Researcher: The target is a heavy-metal-associated domain-containing protein from a Nitrososphaeria archaeon: MVEGKARGVFRILNMDCTSCTRAISRTLYKLDGVIDVSFNYISDKIYVEYDPEKVTMDDIKKAVKKIGFKIIEF

The starting binder is a nanobody: QVQLQESGGGLVQAGGSLRLSCTYSGQTDDVVAFGWFRQAPGKERETVATIFVYHGRTQYADAVKGRFTISRDNAKDTVYLEMNSLKPEDTAVYYCASLYLDDGGNAEWNWGQGTQVTVSS

Co-folded model of the target and the binder:
């Protein structure tokens, strides 16, 4: 049903430090299926391109929560 | 910040095989993936294959799937591209590349100098 690449976006609370976004990025790239991670610092958004046959947005969000960040629905 | 050096290119007949090598050095702790790109004359550079550092998963362009294999030998700081069943359409300059995290956590591809692969019919 889901083919090839998928994209997701979410927000986190307090995404205004570069060491924070580097930690998030490193954590997400460790997940099997994550292809690309980028950040919009104005909107505190994280954009993830991923293989939905390998990883889900829930898995991605859980990984971010596990290292201490809060997810915000928008 | 990561130095990349390609080797192994050359002239090969259609149906033949070739293995490209890429030795990497420098600030590799912030590299999240390695890849091979190619650029034929008059065309844009395109992704051929990617290997992710942490989990080892590989991805391939549709045109090379089943024929090319990317691999990494971390002990030798080398990425390989094994190319089988080569076609004249595979003729291009092949670039080794690293996907490097900047200070903000965004990733950007950086390419080496390239090695020419020519496939004759």
């Amino acid at each position: 049903m889901v083919e090839g690449k998928a994209r997701g976006v979410f927000r986190i609370l307090n995404m205004d430090c570069t060491s924070c976004t580097r930690a998030i990025s490193r954590t997400l790239y460790k997940l099997d299926g994550v292809i690309d991670v980028s950040f919009n610092y104005i909107s505190d958004k994280i954009y993830v391109e991923y293989d939905p046959e390998k990883v889900t947005m829930d898995d991605i969000k859980k990984a971010v929560k596990k290292i201490g960040f809060k997810i915000i629905e928008f | 910040q990561v130095q990349l050096q390609e080797s192994g290119g050359g002239l090969v007949q259609a149906g033949g095989s070739l293995r490209l090598s890429c030795t990497y050095s420098g600030q590799t702790d912030d590299v999240v993936a390695f890849g091979w790109f190619r650029q034929a004359p008059g065309k844009e550079r395109e992704t051929v294959a990617t290997i992710f550092v942490y989990h080892g998963r590989t991805q391939y362009a549709d045109a090379v799937k089943g024929r090319f294999t990317i691999s990494r030998d971390n002990a030798k700081d080398t990425v390989y591209l094994e190319m089988n069943s080569l076609k004249p359409e595979d003729t291009a300059v092949y670039y080794c590349a690293s996907l490097y995290l900047d200070d903000g956590g965004n990733a950007e591809w950086n390419w080496g100098q390239g090695t020419q692969v020519t496939v004759s019919s």

Where does it sit?

Modeller: Against the target helix carrying Arg22, Arg26 and Tyr29, the following loop around Asp32, and the strand from Ile35 to Phe39. All structures and binding changes here are computed, not measured.

Researcher: Binder Tyr54 in CDR2 rests against target Tyr29 and Lys30, and Leu101 in CDR3 against target Arg26 and Tyr29. Should I worry about p.Tyr54Val with p.Leu101Pro?

Modeller: Yes, binding is predicted to worsen. No reliable pose emerges. Valine may cover less of the helix and proline may distort CDR3, but their effects are inseparable.

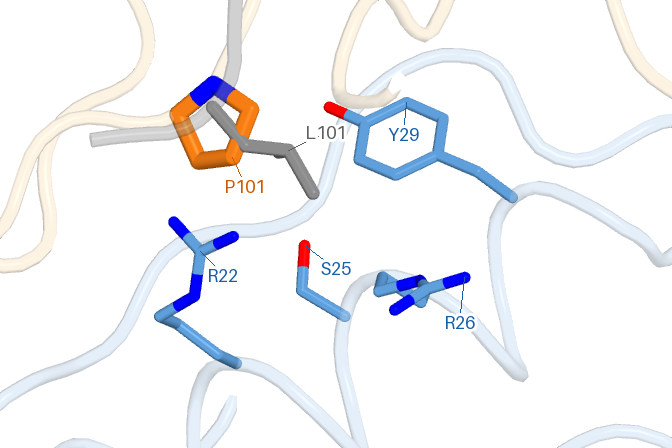
Binder p.Leu101Pro overlaid on the earlier pose near target Arg26 and Tyr29, with the old side chain gray, the new orange and target residues blue. Only one of the repeated predictions is pictured each time, with dashes for its possible hydrogen bonds; the text counts only contacts that most of the models share.

Researcher: Binder Phe52 in CDR2 touches target Ile35. Is p.Phe52Ile, with p.Tyr54Gln at the helix contact, a gain, loss or neutral?

Modeller: A predicted loss. The placement becomes uncertain; removing two aromatic rings plausibly costs packing.

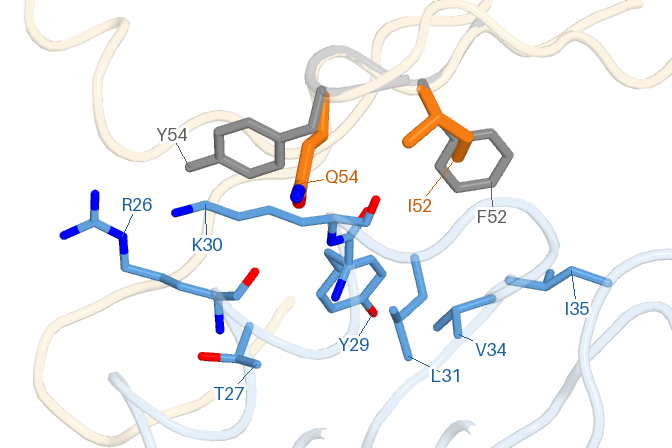
Binder p.Phe52Ile and p.Tyr54Gln overlaid on the earlier pose near target Tyr29, Lys30 and Ile35.

Researcher: Rank p.Phe52Gln alone, at that Ile35 contact, against the template, our best design so far.

Modeller: The template, still the starting design, is predicted to bind more strongly. The variant has no dependable pose. Polar glutamine probably suits the target's hydrophobic isoleucine poorly.

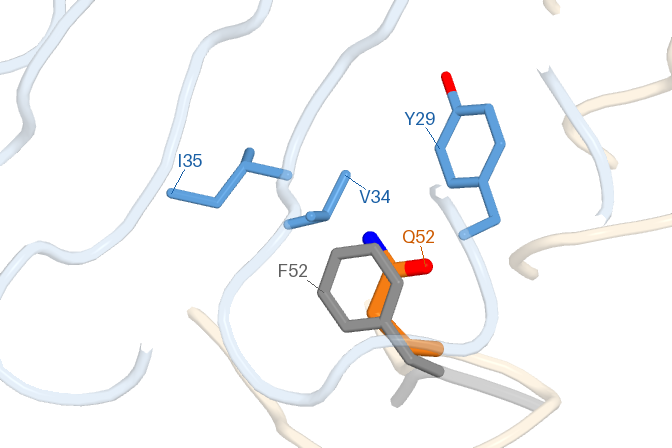
Binder p.Phe52Gln beside target Tyr29, Val34 and Ile35.

Researcher: Binder His55 touches target Leu31 and Asp32, hydrogen-bonding to the Leu31 backbone. Could p.His55Ile hurt binding?

Modeller: Yes, it is expected to weaken. The geometry is unresolved, but isoleucine's side chain cannot hydrogen-bond, which may matter along this loop.

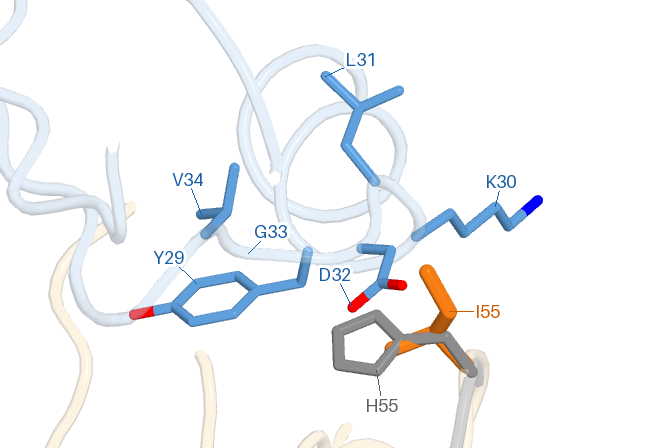
Binder p.His55Ile overlaid on the earlier pose near target Leu31 and Asp32.

Researcher: In CDR3, Leu99 has no steady contact, while Gly105's backbone hydrogen-bonds to target Ser25. How would you label p.Leu99Gln with p.Gly105Ser?

Modeller: A loss in predicted binding. Without a trustworthy pose the cause is unclear, though a side chain at 105 might crowd the backbone's approach.

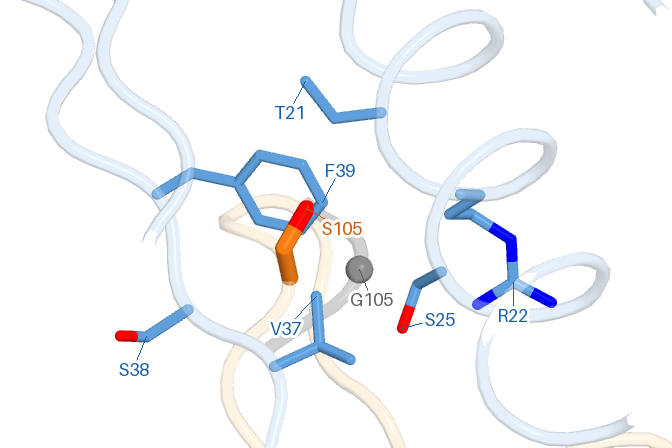
Binder p.Gly105Ser overlaid on the earlier pose near target Thr21, Ser25 and Phe39.

Researcher: Binder Arg57 forms a salt bridge with target Asp32 and lies against target Lys54. Pair p.Arg57Asn with p.Phe52Trp at the Ile35 contact: which binds better, variant or template?

Modeller: The variant is predicted to be far stronger and becomes the template. Trp52 spans target Tyr29 and Ile35, and Asn57 hydrogen-bonds to Asp32. Binder Tyr54 and Ala107 gain contacts with target Arg26 and Tyr29, respectively. The larger ring may fill space better, while neutral asparagine may relieve repulsion from Lys54. Neither earns the credit alone.

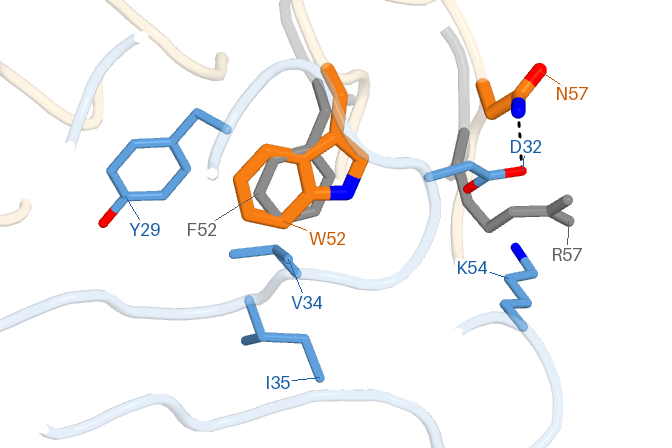
Binder p.Phe52Trp and p.Arg57Asn beside target Tyr29, Asp32, Ile35 and Lys54.

Researcher: Asp30 in CDR1 now forms salt bridges with target Arg22 and Arg26, and binder Gly104's backbone bonds to target Thr21 and Tyr41. Is p.Asp30Ser with p.Gly104Asn cause for concern?

Modeller: Yes, modelled binding worsens. Ser30 makes just a hydrogen bond to Arg22, and binder Tyr54 stops packing against Arg26. Asn104 retains the backbone bonds and adds packing and a hydrogen bond with Tyr41. Lost charge pairing or reduced loop flexibility could outweigh those additions.

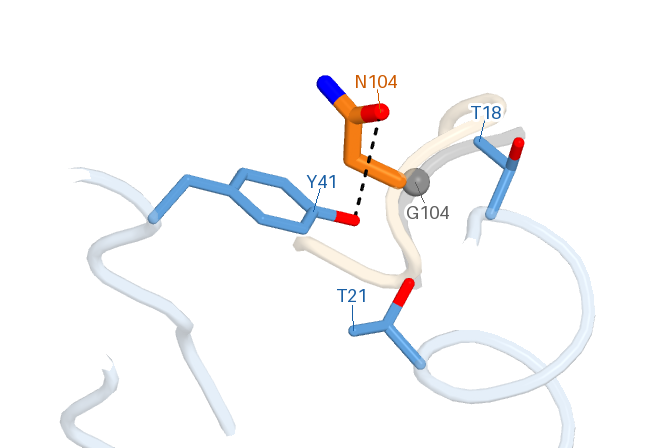
Binder p.Gly104Asn beside target Thr18, Thr21 and Tyr41.

Researcher: Binder Asp30 pairs with those arginines, His55 touches target Asp32, and Asn106 touches target Ser38 and bonds to Phe39's backbone. Gain, loss or neutral for p.Asp30Ser, p.His55Ser and p.Asn106Asp together?

Modeller: A large predicted loss, with no convincing pose. All three binding loops change, so the blame cannot be assigned.

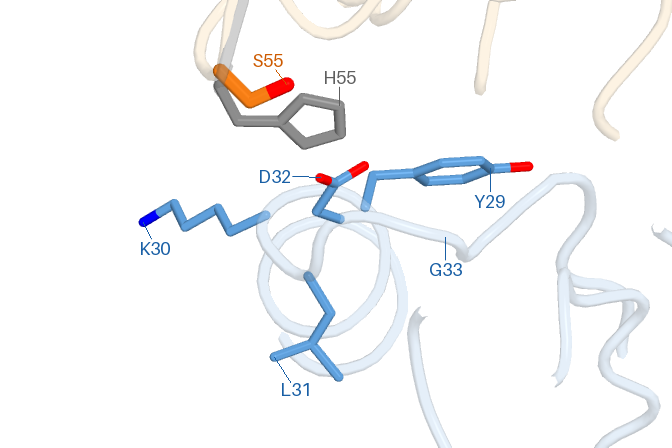
Binder p.His55Ser overlaid on the earlier pose near target Leu31 and Asp32.

Researcher: Binder Trp52 covers target Tyr29 and Ile35, and Asp102's backbone bonds to target Arg22. How does p.Trp52Arg with p.Asp102Thr rank?

Modeller: The template is predicted to bind far more strongly. Arg52 touches Tyr29 and bonds to Ile35's backbone but no longer packs against that residue. Thr102 only grazes Arg22, which gains a salt bridge with binder Asp103. That apparently cannot replace the lost packing and backbone bonding.

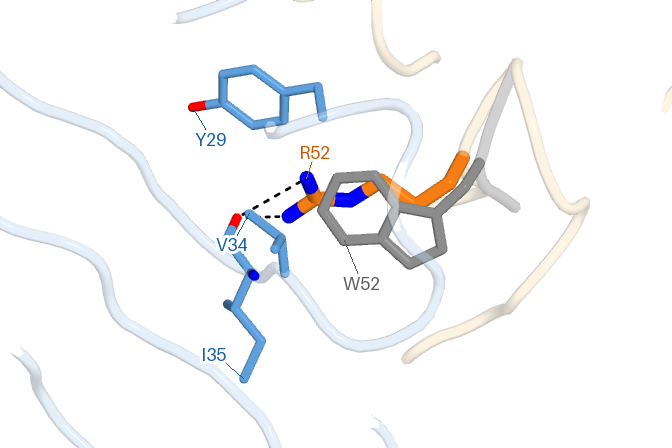
Binder p.Trp52Arg beside target Tyr29, Val34 and Ile35.

Researcher: Binder Leu99 only brushes target Tyr29 and Ile35. Should I worry about p.Leu99Arg, combined with p.Asp30Ser at the target arginines and p.Gly104Asn at target Thr21 and Tyr41?

Modeller: No, predicted binding improves, making this the template. Arg99 forms a salt bridge with target Asp36, Ser30 bonds to Arg22, and Asn104 keeps the backbone bonds while touching Tyr41. Binder Trp52 leaves Tyr29 but bonds to Ile35's backbone; His55 bonds to target Val34's backbone, and Asn57 to target Lys54. The other two mutations lost without Arg99, so it makes the difference here, probably through charge pairing.

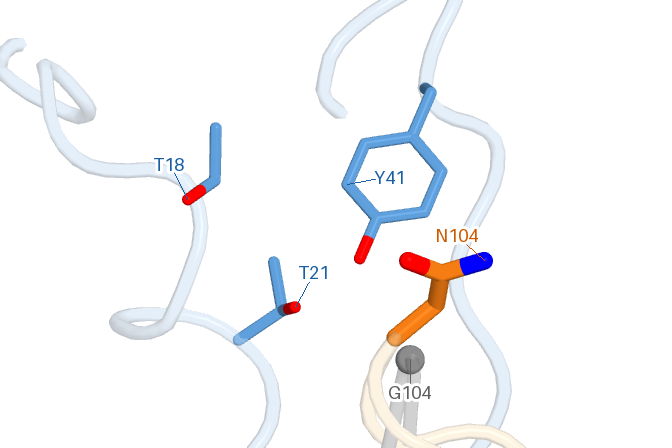
Binder p.Gly104Asn beside target Thr18, Thr21 and Tyr41.

Researcher: Binder Trp52 both packs and hydrogen-bonds with target Ile35. How would you classify p.Trp52Lys?

Modeller: As a large computed loss. Lys52 scarcely reaches target Val34 and Ile35, and the new bonds from binder His55 and Asn57 disappear. The rigid ring may brace this whole stretch of CDR2.

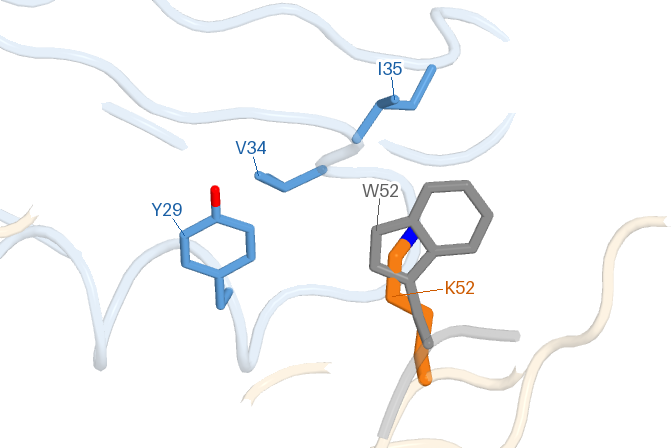
Binder p.Trp52Lys beside target Tyr29, Val34 and Ile35.

Researcher: Binder Tyr54 lies on the helix and bonds to target Arg26, Arg99 pairs with target Asp36, and Asp102 bonds to target Arg22. Rank the combination of p.Tyr54Arg, p.Leu99Arg's replacement p.Arg99Val, and p.Asp102Arg.

Modeller: The template is far ahead in predicted binding. The variant cannot be placed reliably. Valine cannot form the salt bridge, and the positive helix may repel both new arginines.

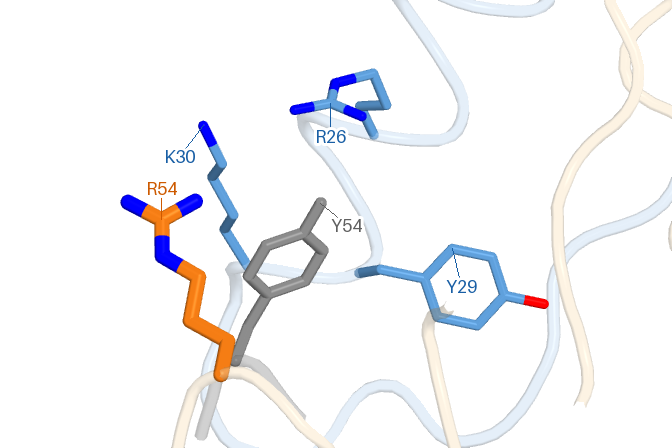
Binder p.Tyr54Arg overlaid on the earlier pose near target Arg26, Tyr29 and Lys30.

Researcher: With binder Trp52 holding target Ile35 and Gly105 bonding to target Ser25, might p.Trp52Tyr with p.Gly105Thr damage binding?

Modeller: Yes, the predicted drop is large. Tyr52 preserves the Ile35 contacts and adds target Tyr29. Thr105 touches target Thr21 and Phe39 but loses the Ser25 bond, and binder His55 and Asn57 each lose a bond. Added bulk at 105 may shift the interface, though either mutation could be responsible.

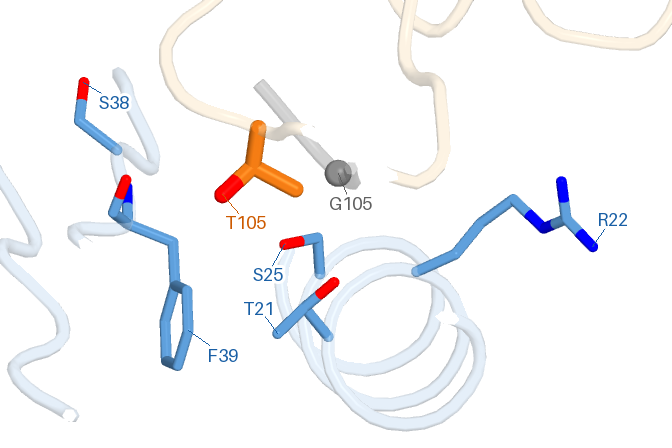
Binder p.Gly105Thr beside target Thr21, Ser25 and Phe39.

Researcher: Binder Asp29 and Gly105 bond through their backbones to target Arg26 and Ser25, respectively. Gain, loss or neutral for p.Asp29Val with p.Gly105Lys?

Modeller: A large loss is expected. No clear pose emerges. Removing an acid and adding lysine near a positive helix seems unfavorable, as does crowding position 105.

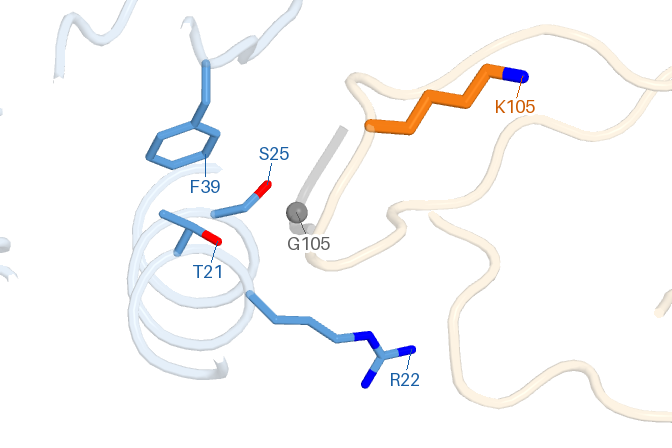
Binder p.Gly105Lys overlaid on the earlier pose near target Arg22, Ser25 and Phe39.

Researcher: Binder Tyr54 touches target Tyr29 and Lys30 and bonds to Arg26. Which is stronger, p.Tyr54Leu or the template?

Modeller: The template, by prediction. Leucine retains the packing but lacks the hydrogen bond, and binder Leu101 also loses Arg26. Hydrophobic contact alone appears insufficient here.

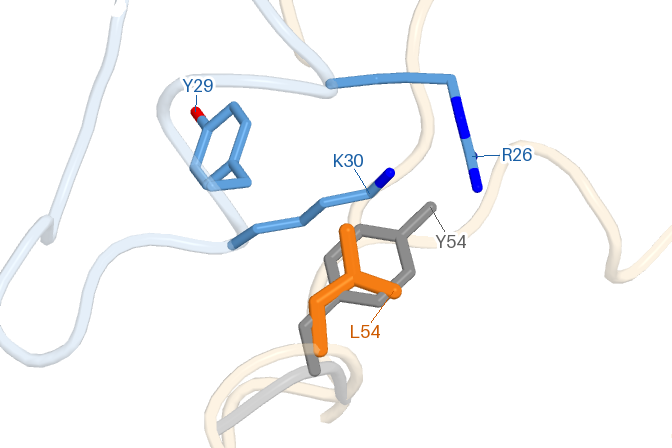
Binder p.Tyr54Leu beside target Arg26, Tyr29 and Lys30.

Researcher: Binder Asn104 leans on target Tyr41, its backbone bonding to Thr21 and Tyr41. Should p.Asn104Gly worry me?

Modeller: No, it is predicted to enhance binding and is kept. Both backbone bonds survive, while binder Leu101 trades target Tyr29 for Arg22. The side chain seems dispensable, and glycine's flexibility may let CDR3 settle better.

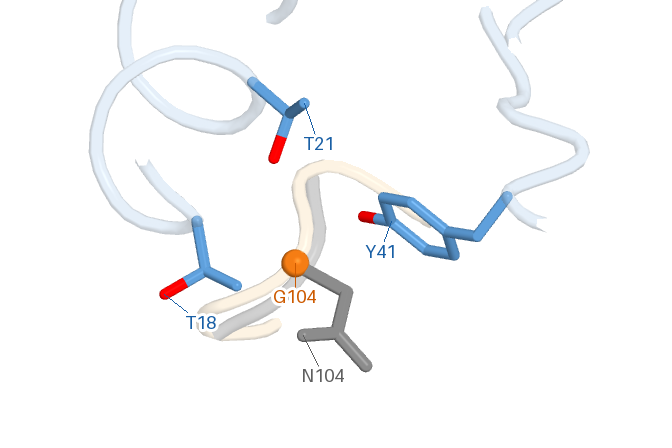
Binder p.Asn104Gly beside target Thr18, Thr21 and Tyr41.

Researcher: Which design is best overall?

Modeller: The one carrying p.Asp30Ser, p.Phe52Trp, p.Arg57Asn and p.Leu99Arg: QVQLQESGGGLVQAGGSLRLSCTYSGQTDSVVAFGWFRQAPGKERETVATIWVYHGNTQYADAVKGRFTISRDNAKDTVYLEMNSLKPEDTAVYYCASRYLDDGGNAEWNWGQGTQVTVSS

Its predicted binding is far better than the starting design's, with moderate confidence in the interface.

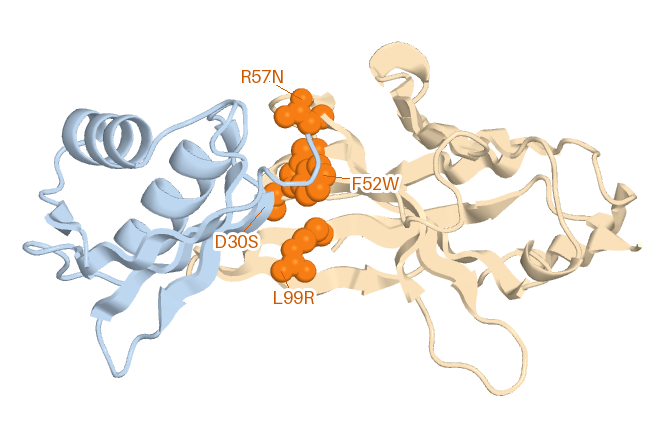
The final complex, with the target pale blue, the binder pale orange and side chains differing from the start as orange spheres.

Researcher: What does this target want from a binder?

Modeller: In CDR2, the predictions favor tryptophan at 52 against target Ile35, tyrosine at 54 to pack and hydrogen-bond along the helix, and polar His55 and Asn57 at the target's Asp32 loop. In CDR3, they favor arginine at 99 facing target Asp36, hydrophobic Leu101 on the helix, and glycines at 104 and 105, whose backbones reach target Thr21, Tyr41 and Ser25. Evidence for 57, 101 and 105 comes only from combined mutations, and binder Ser30 has no demonstrated benefit of its own.

They disfavor flexible polar replacements at 52, aliphatic ones at 54 or 55 and, more tentatively, bulk at the two glycines or extra positive charge facing the target's Arg22, Arg26 and Lys30.